A loop aspartate on the target, a DUF3558 family protein, sat between an arginine and a glutamine of the starting binder, with a tryptophan and an isoleucine offering nonpolar surface nearby. The binder was a helical miniprotein of 80 residues that met this site mainly through its first and third helices.

Target sequence: MLIARLRTVGVTGVAAVLLGGCGGSVKGTPVAELWDPCSIPSNALVGAGIDPAPLGSDKNPASTAAEAAFCTYATDSFDLTVYSFRAPMDARSTPEEAREEIEVGGRGAIRFDRPITPTWVSCIVGIDARSSSVELEARPDIVTPSNEDPCSVATKLTELLLPHLPR

Starting binder: MSERRKRRLAQFFLFNLIIVLKQMDEEEAAEAIVEVIEQFPGETDFTEFFLEILREFSEDDEHARKIAKQIAKRLEEKLQ

Structure prediction before any mutation:
């Protein structure tokens, strides 16, 4: 029991926890195909300063039973997690810290902080696609801290990767 | 695997544990954390790093505080 929970945490548990509380698809109705967040080309990742070898991912991002998928990469001083959701951000709205409406590469986006602990805070940029959404989370590296603002990093990486995100 | 990548993997693993711990009952969470710590024998920096994050988490969250108390209890039992 406990070992299975630890393995789930190390591979897929984070995605389930972070996505909880959002609406889901009903079986038998048209649903958006779940975009694979690991599908960003390696050369685009490298061009944005991202190590293309993921730290971790959901192994079945295209599963129709899954509400979401993720892929996590390392940069010099931040981890980047790319989330893919079957629902637009409005259907997943929950109370969170202040949300900013911003524009990234001509697309509307939402930006907000996500505290992991009181002193370990990431920033998320979320973008709607047709009937789905994508979130990019920049999480500071605790071991090698940076003076860069996580929201500036999340916004920059979203802009650099925008051509490869679903529309 | 480089030492830098090992530390990034450990940090990613700790992030995942923190997220799951917020949704686990305190005793289950403490057992899971101790089991993870035991998988990295001789990794003093990893254990100290993890405990520092958990201590900060427990200062602002009652659930995390209860988890931290259970971890301390289990570690003391294992050292006896």
């Amino acid at each position: 029991m406990l070992i299975a929970r630890l393995r789930t945490v190390g591979v897929t548990g984070v995605a389930a926890v972070l996505l909880g509380g959002c609406g889901g698809s009903v079986k038998g109705t048209p649903v958006a195909e779940l975009w694979d967040p690991c599908s960003i080309p390696s050369n685009a990742l490298v061009g944005a300063g991202i190590d293309p070898a993921p730290l971790g991912s959901d192994k079945n991002p295209a599963s129709t039973a899954a509400e979401a998928a993720f892929c996590t990469y390392a940069t010099d001083s931040f981890d980047l997690t790319v989330y893919s959701f079957r629902a637009p951000m409005d259907a997943r709205s929950t109370p969170e810290e202040a949300r900013e409406e911003i524009e990234v590469g001509g697309r509307g986006a939402i930006r907000f902080d996500r505290p992991i602990t009181p002193t370990w805070v990431s920033c998320i940029v979320g973008i709607d696609a047709r009937s789905s959404s994508v979130e990019l989370e920049a999480r500071p590296d605790i071991v090698t801290p940076s003076n860069e603002d996580p929201c500036s990093v999340a916004t920059k990486l979203t802009e650099l990767l925008l051509p490869h995100l679903p529309r | 695997m480089s030492e830098r990548r090992k530390r990034r993997l450990a940090q990613f693993f700790l992030f995942n544990l923190i997220i799951v711990l917020k949704q686990m009952d305190e005793e289950e969470a403490a057992e899971a954390i101790v089991e993870v710590i035991e998988q990295f024998p001789g990794e003093t920096d990893f254990t100290e790093f993890f405990l520092e994050i958990l201590r900060e988490f427990s200062e602002d969250d009652e659930h995390a505080r209860k988890i931290a108390k259970q971890i301390a209890k289990r570690l003391e039992e294992k050292l006896q």

All structures and outcomes here came from comparing computed models of the interface, not from measurement. Each step changed the binder's parent sequence, meaning the best design up to that point.

Step 1 combined R8H, Q11K, F15K and E35L, and ranked lower than the start. On helix 1, R8 had formed salt bridges with target D79 and D141, Q11 had hydrogen-bonded to that same D141, and F15 had lain against target I116 and W120. The variant could not be placed reliably, leaving the cost of each change unknown.

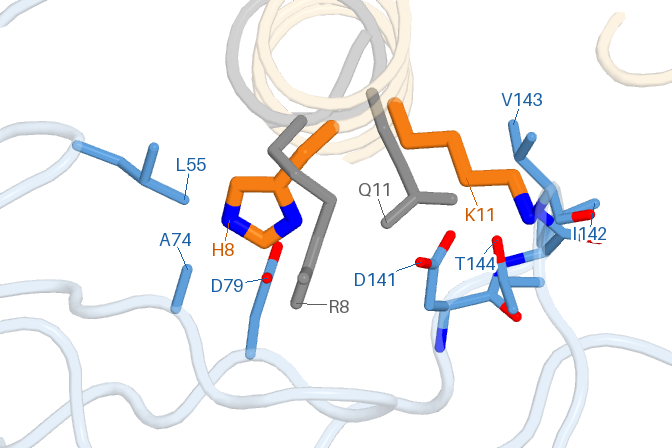
R8H and Q11K overlaid on the earlier pose near target D79, D141 and I142, with old side chains gray, new ones orange and target residues blue. Each close-up shows one of several predicted models, with close polar atoms joined by dashes; some don't hold up in repeat predictions, and the text doesn't count them.

With R5Y, L9K, Q11L and A32G, step 2 was predicted to bind worse. Binder R5 had paired with target D51, and binder L9 had rested on target L55. No dependable arrangement emerged, but tyrosine cannot keep a salt bridge, nor leucine the side-chain hydrogen bonds of Q11.

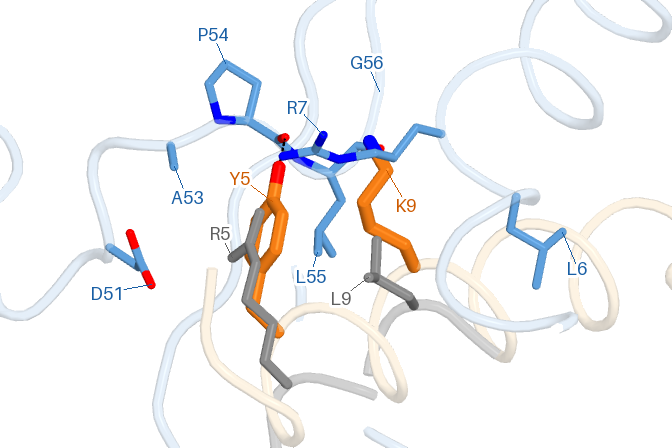
R5Y and L9K beside target D51, A53, P54 and L55.

Predicted binding was also reduced in step 3, by R4Y, Q11L, E56D and F57Y. Binder R4 had paired with target D76, while E56 and F57 on helix 3 had met target T119 and T117. Lost polar bonds may have mattered, although the new geometry was uncertain.

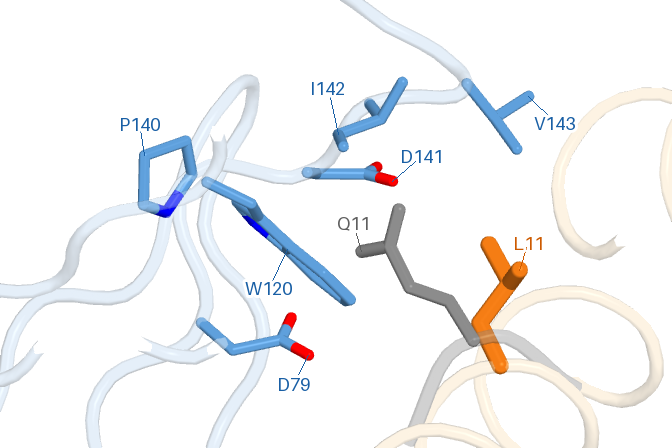
Q11L among target W120, D141, I142 and V143.

Step 4, F15A with V20A, was expected to enhance affinity and became the parent sequence. In helix 1, A15 still touched target I116 and W120 but gave up the ring's contacts with R114 and R139, and A20 lost touch with target G13. The binder shifted, bringing its F12 against target T81 and R139. Less bulk may have let the helix settle better, though neither change was tested alone.

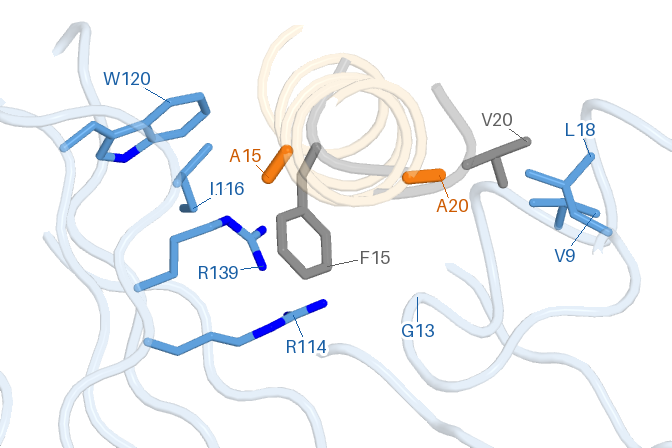
F15A and V20A with target G13, R114, I116, W120 and R139.

R8D and E35F ranked lower in step 5. Besides its salt bridges, binder R8 had hydrogen-bonded to the backbone of target T75 and F78, whereas E35 on helix 2 had simply touched target L2. The model was unresolved, but an aspartate facing target D79 and D141 would probably be repelled.

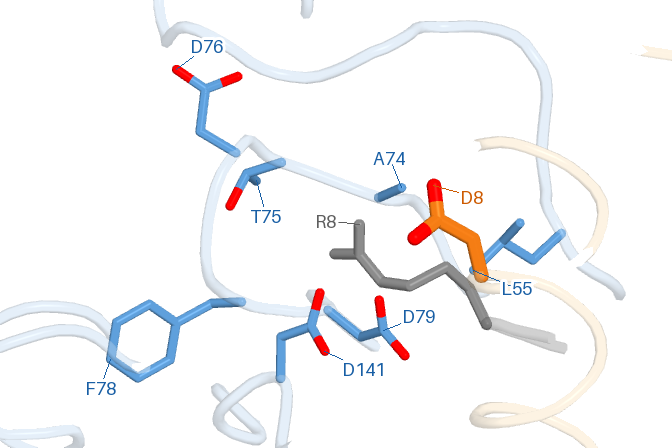
R8D near target T75, F78, D79 and D141.

In step 6, T47I left predicted binding about unchanged and was not kept. Neither side chain at this helix 3 position made lasting contact with the target, and contacts gained by helix 2 brought no evident benefit.

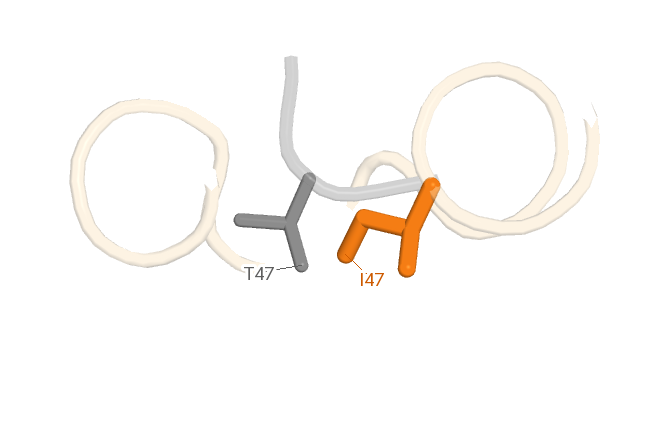
T47I, with no target residue near enough to draw.

Step 7 paired R5E with F57N and was expected to reduce affinity. Binder R5 had held target D51 and the backbone of A53 and P54, while binder F57 had leaned on target T117 and W120. Charge reversal opposite D51 was a plausible cause, but there was no trustworthy structure to support it.

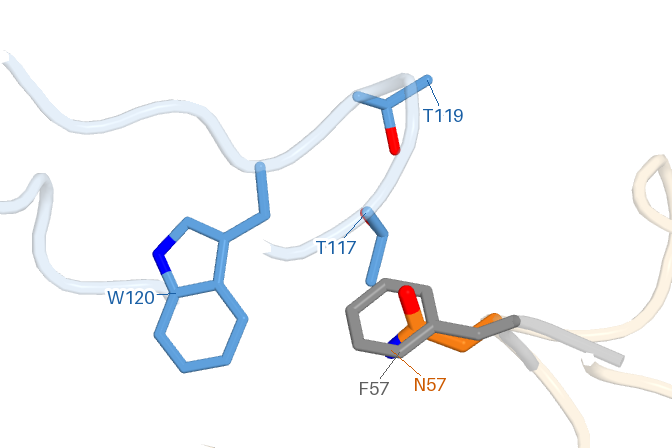
F57N overlaid on the earlier pose, beside target T117, T119 and W120.

F57Q alone, in step 8, ranked about level with the parent sequence, which stayed. Glutamine preserved the ring's contacts with target T117 and W120 and added a hydrogen bond to T117, suggesting that this position did not require an aromatic side chain.

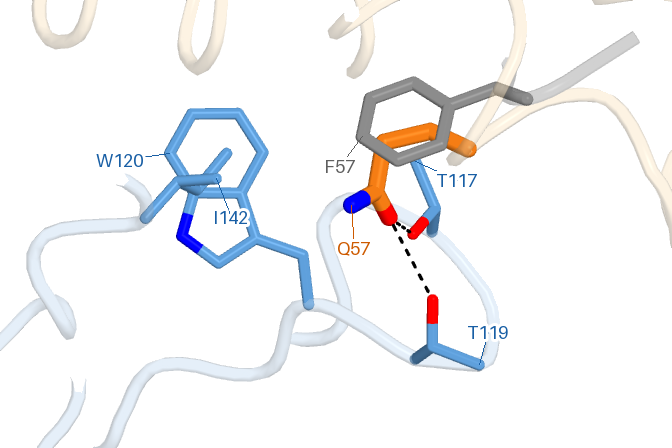
F57Q with target T117, T119, W120 and I142.

Step 9 introduced N16Q and F57V, and predicted binding was essentially unchanged. On helix 1, N16 had hydrogen-bonded to target R114; the longer Q16 bonded instead to target Y83 and touched target L18. Binder V57 still reached target T117 and W120. Neither change was carried forward.

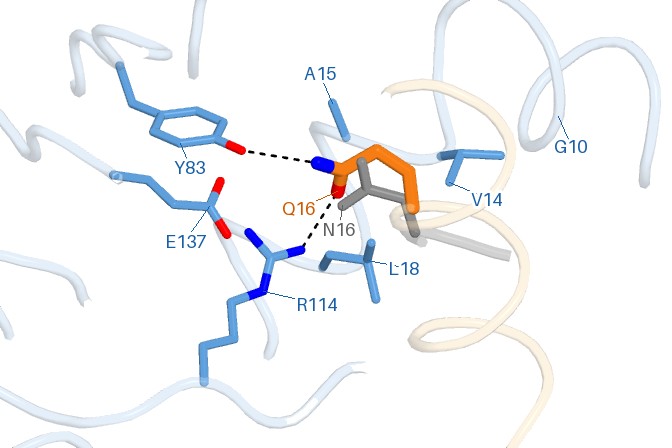
N16Q among target L18, Y83 and R114.

D60S, in step 10, was predicted to bind better and joined the parent sequence. At the end of helix 3, aspartate had only grazed target P118, and serine only grazed target T119. The binder shifted, but these contacts did not explain the gain.

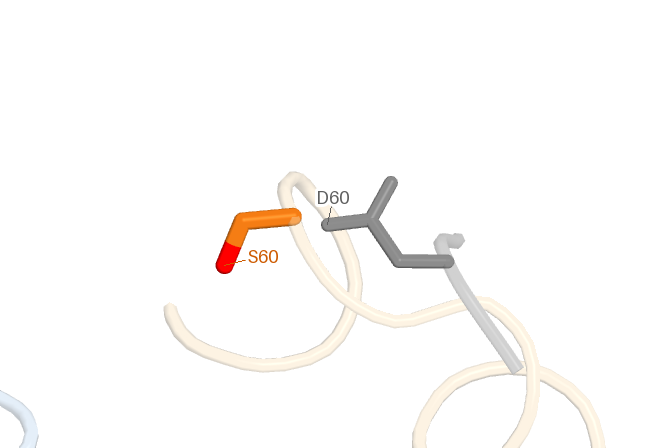
D60S, with the old binder overlaid on the new pose and no target residue close enough to show.

Step 11, F12M with Q39M, ranked lower. On helix 1, F12 had contacted target F70 and T72, and methionine retained only T72. On helix 2, M39 met target I3, where glutamine had brushed target L6. Losing F70 seemed a possible cost, though the contacts gave no firm explanation.

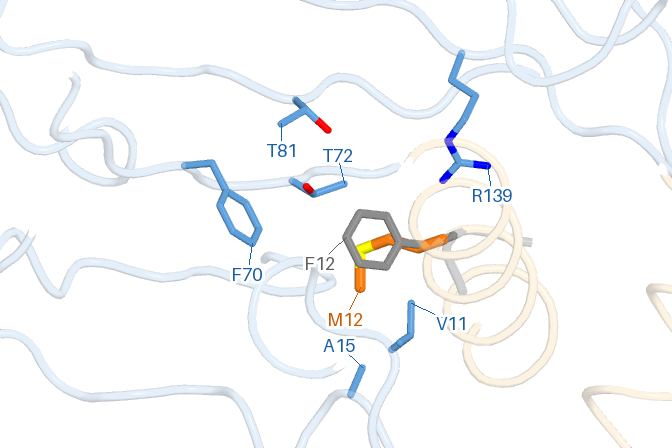
F12M near target F70, T72, T81 and R139.

Step 12 made F12L, I19L, L21T and I37L; predicted binding was greatly improved, and all four were kept. Binder L12 lay against target T72 and R139, so contact with F70 proved dispensable. Binder L19 touched target I116 as isoleucine had, positions 21 and 37 stayed off the interface, and binder A15 gained target R139. Branched leucine may have fitted the target's strands better than phenylalanine or methionine, but the credit belonged to the group.

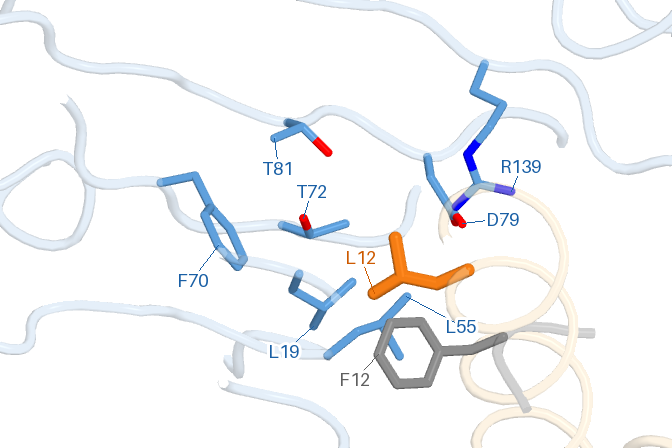
F12L with target L55, F70, T72 and R139.

N16Q and E56M ranked far lower in step 13. Both positions made only glancing contacts before and after. Elsewhere, however, binder D61 lost its hydrogen bonds to target T117 and T119, and binder H63 came away from T117. Since N16Q had been tolerated in an earlier background, the damage may have come from E56M or from the altered context.

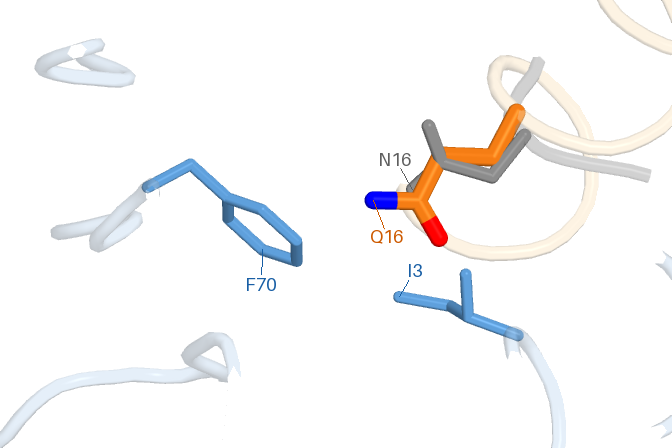
N16Q near target I3 and F70, with the old binder overlaid on the new pose.

In step 14, R8K, N16I, P41N and E43F were expected to reduce affinity sharply. Binder loop positions 41 and 43 had made no lasting target contact, and N16 very little. Lysine keeps the charge of R8 but lacks its broad array of hydrogen-bond donors. Charge alone may therefore have been insufficient, though this variant carried four changes and could not be positioned reliably.

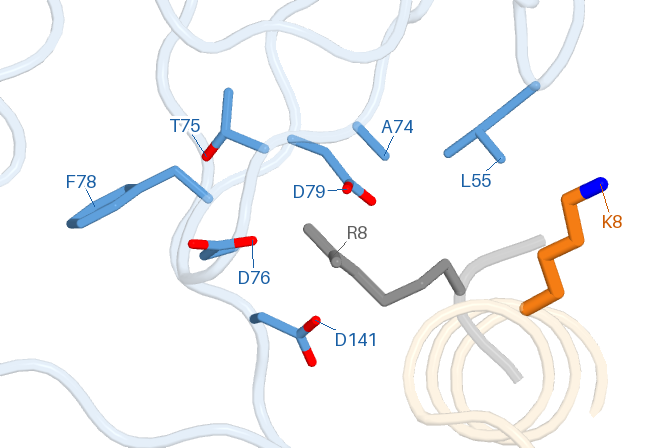
R8K beside target T75, F78, D79 and D141.

Step 15, R4K with D61V, was predicted to bind much worse. K4 kept the salt bridge to target D76 but lost the hydrogen bond to its backbone. In the loop after helix 3, D61 had hydrogen-bonded to target T117 and T119; valine held neither, and binder F57 and H63 also left T117. That loop probably needed a polar partner, although R4K may have contributed.

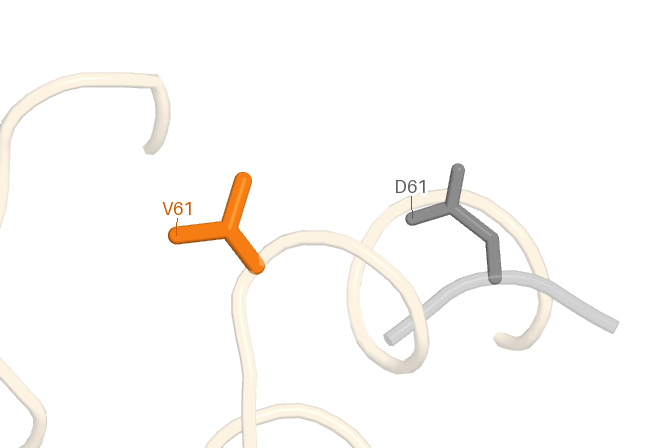
D61V, with the old binder overlaid on the new pose and no target residue within drawing range.

Predicted binding fell steeply with L12D and V36I in step 16. Binder position 36 remained off the interface. D12 replaced leucine's packing against target T72 and R139 with a salt bridge to R139. Meanwhile binder R8 lost its bridge to target D141, and binder R5 its bonds to the backbone of target A53 and P54. The new charge pair apparently did not repay these losses.

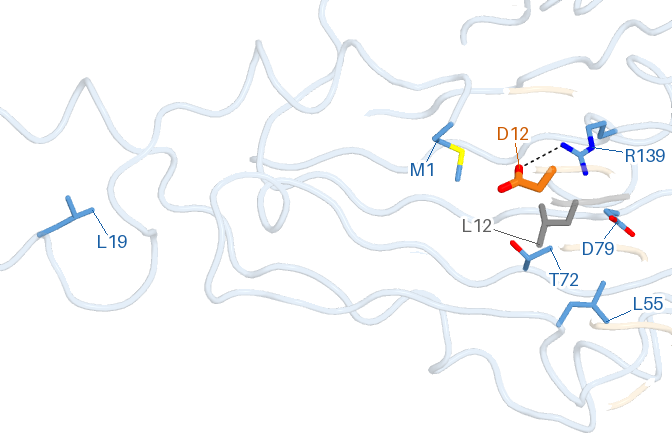
L12D among target L55, T72, D79 and R139.

Step 17 brought together R8N, F13L, I18R and I53K, and ranked far lower. Asparagine removed the charge and reach of binder R8, while arginine put a charge where binder I18 had rested on target I116 and T117. Either could have hurt, but no credible placement was found.

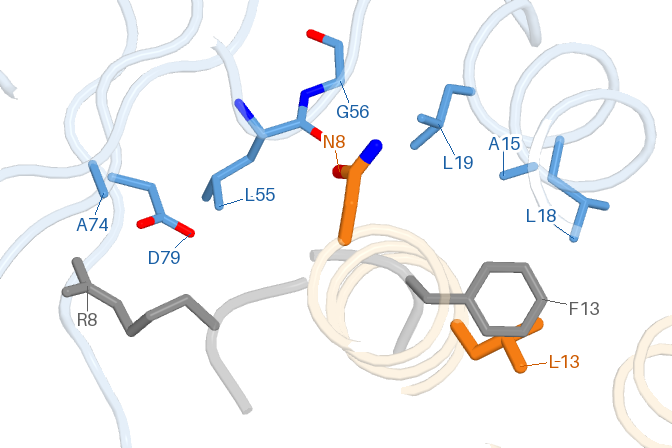
R8N and F13L overlaid on the earlier pose, near target L18, L55, A74 and D79.

R5F, Q11L, F13V and L14M, in step 18, were predicted to bind far worse. The changes removed binder R5's charge opposite target D51 and the Q11 amide that had bonded to target D141 and I142; binder L14 had touched target W120. The new contacts were uncertain, so blaming the polar losses remained an inference.

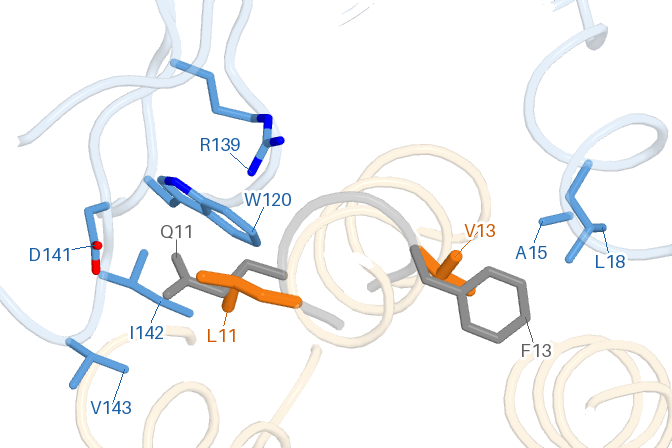
Q11L and F13V overlaid on the earlier pose, with target W120, R139, D141 and I142.

The best design overall came from step 12 and ranked far higher than the start. It carried F12L, F15A, I19L, V20A, L21T, I37L and D60S.

Final binder: MSERRKRRLAQLFLANLILATKQMDEEEAAEAIVEVLEQFPGETDFTEFFLEILREFSESDEHARKIAKQIAKRLEEKLQ

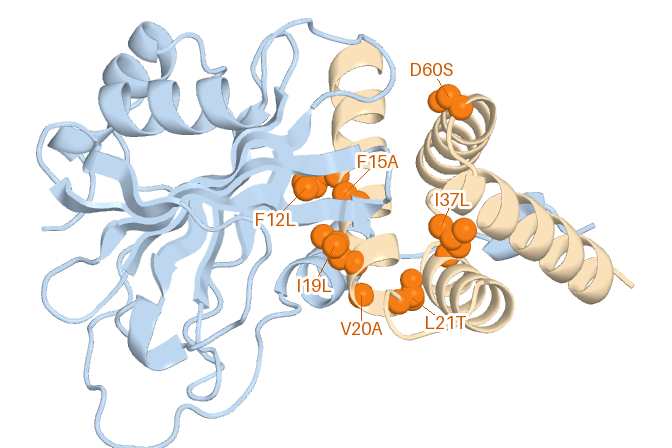
The whole final complex, with the target pale blue, the binder pale orange and side chains that differ from the start as orange spheres.

For this target, the predictions favored a first helix with arginines at 4, 5 and 8, facing target D76, D51 and the D79 and D141 pair respectively, and a glutamine at 11 bonding to target D141 and I142. Every variant that replaced one of these ranked lower, though always alongside other changes. Farther along, they favored modest nonpolar side chains in combination: leucine at 12 against target T72 and R139, alanine at 15, and L14, I18 and L19 of the binder around target I116 and W120.

They also favored serine over aspartate at binder position 60, and a hydrogen-bonding aspartate at 61 for target T117 and T119, while position 57 tolerated phenylalanine, glutamine or valine. The changes to avoid, on this computed evidence, were acids at binder positions 5, 8 or 12, positive charges at 15 or 18, and nonpolar replacements for Q11 or D61.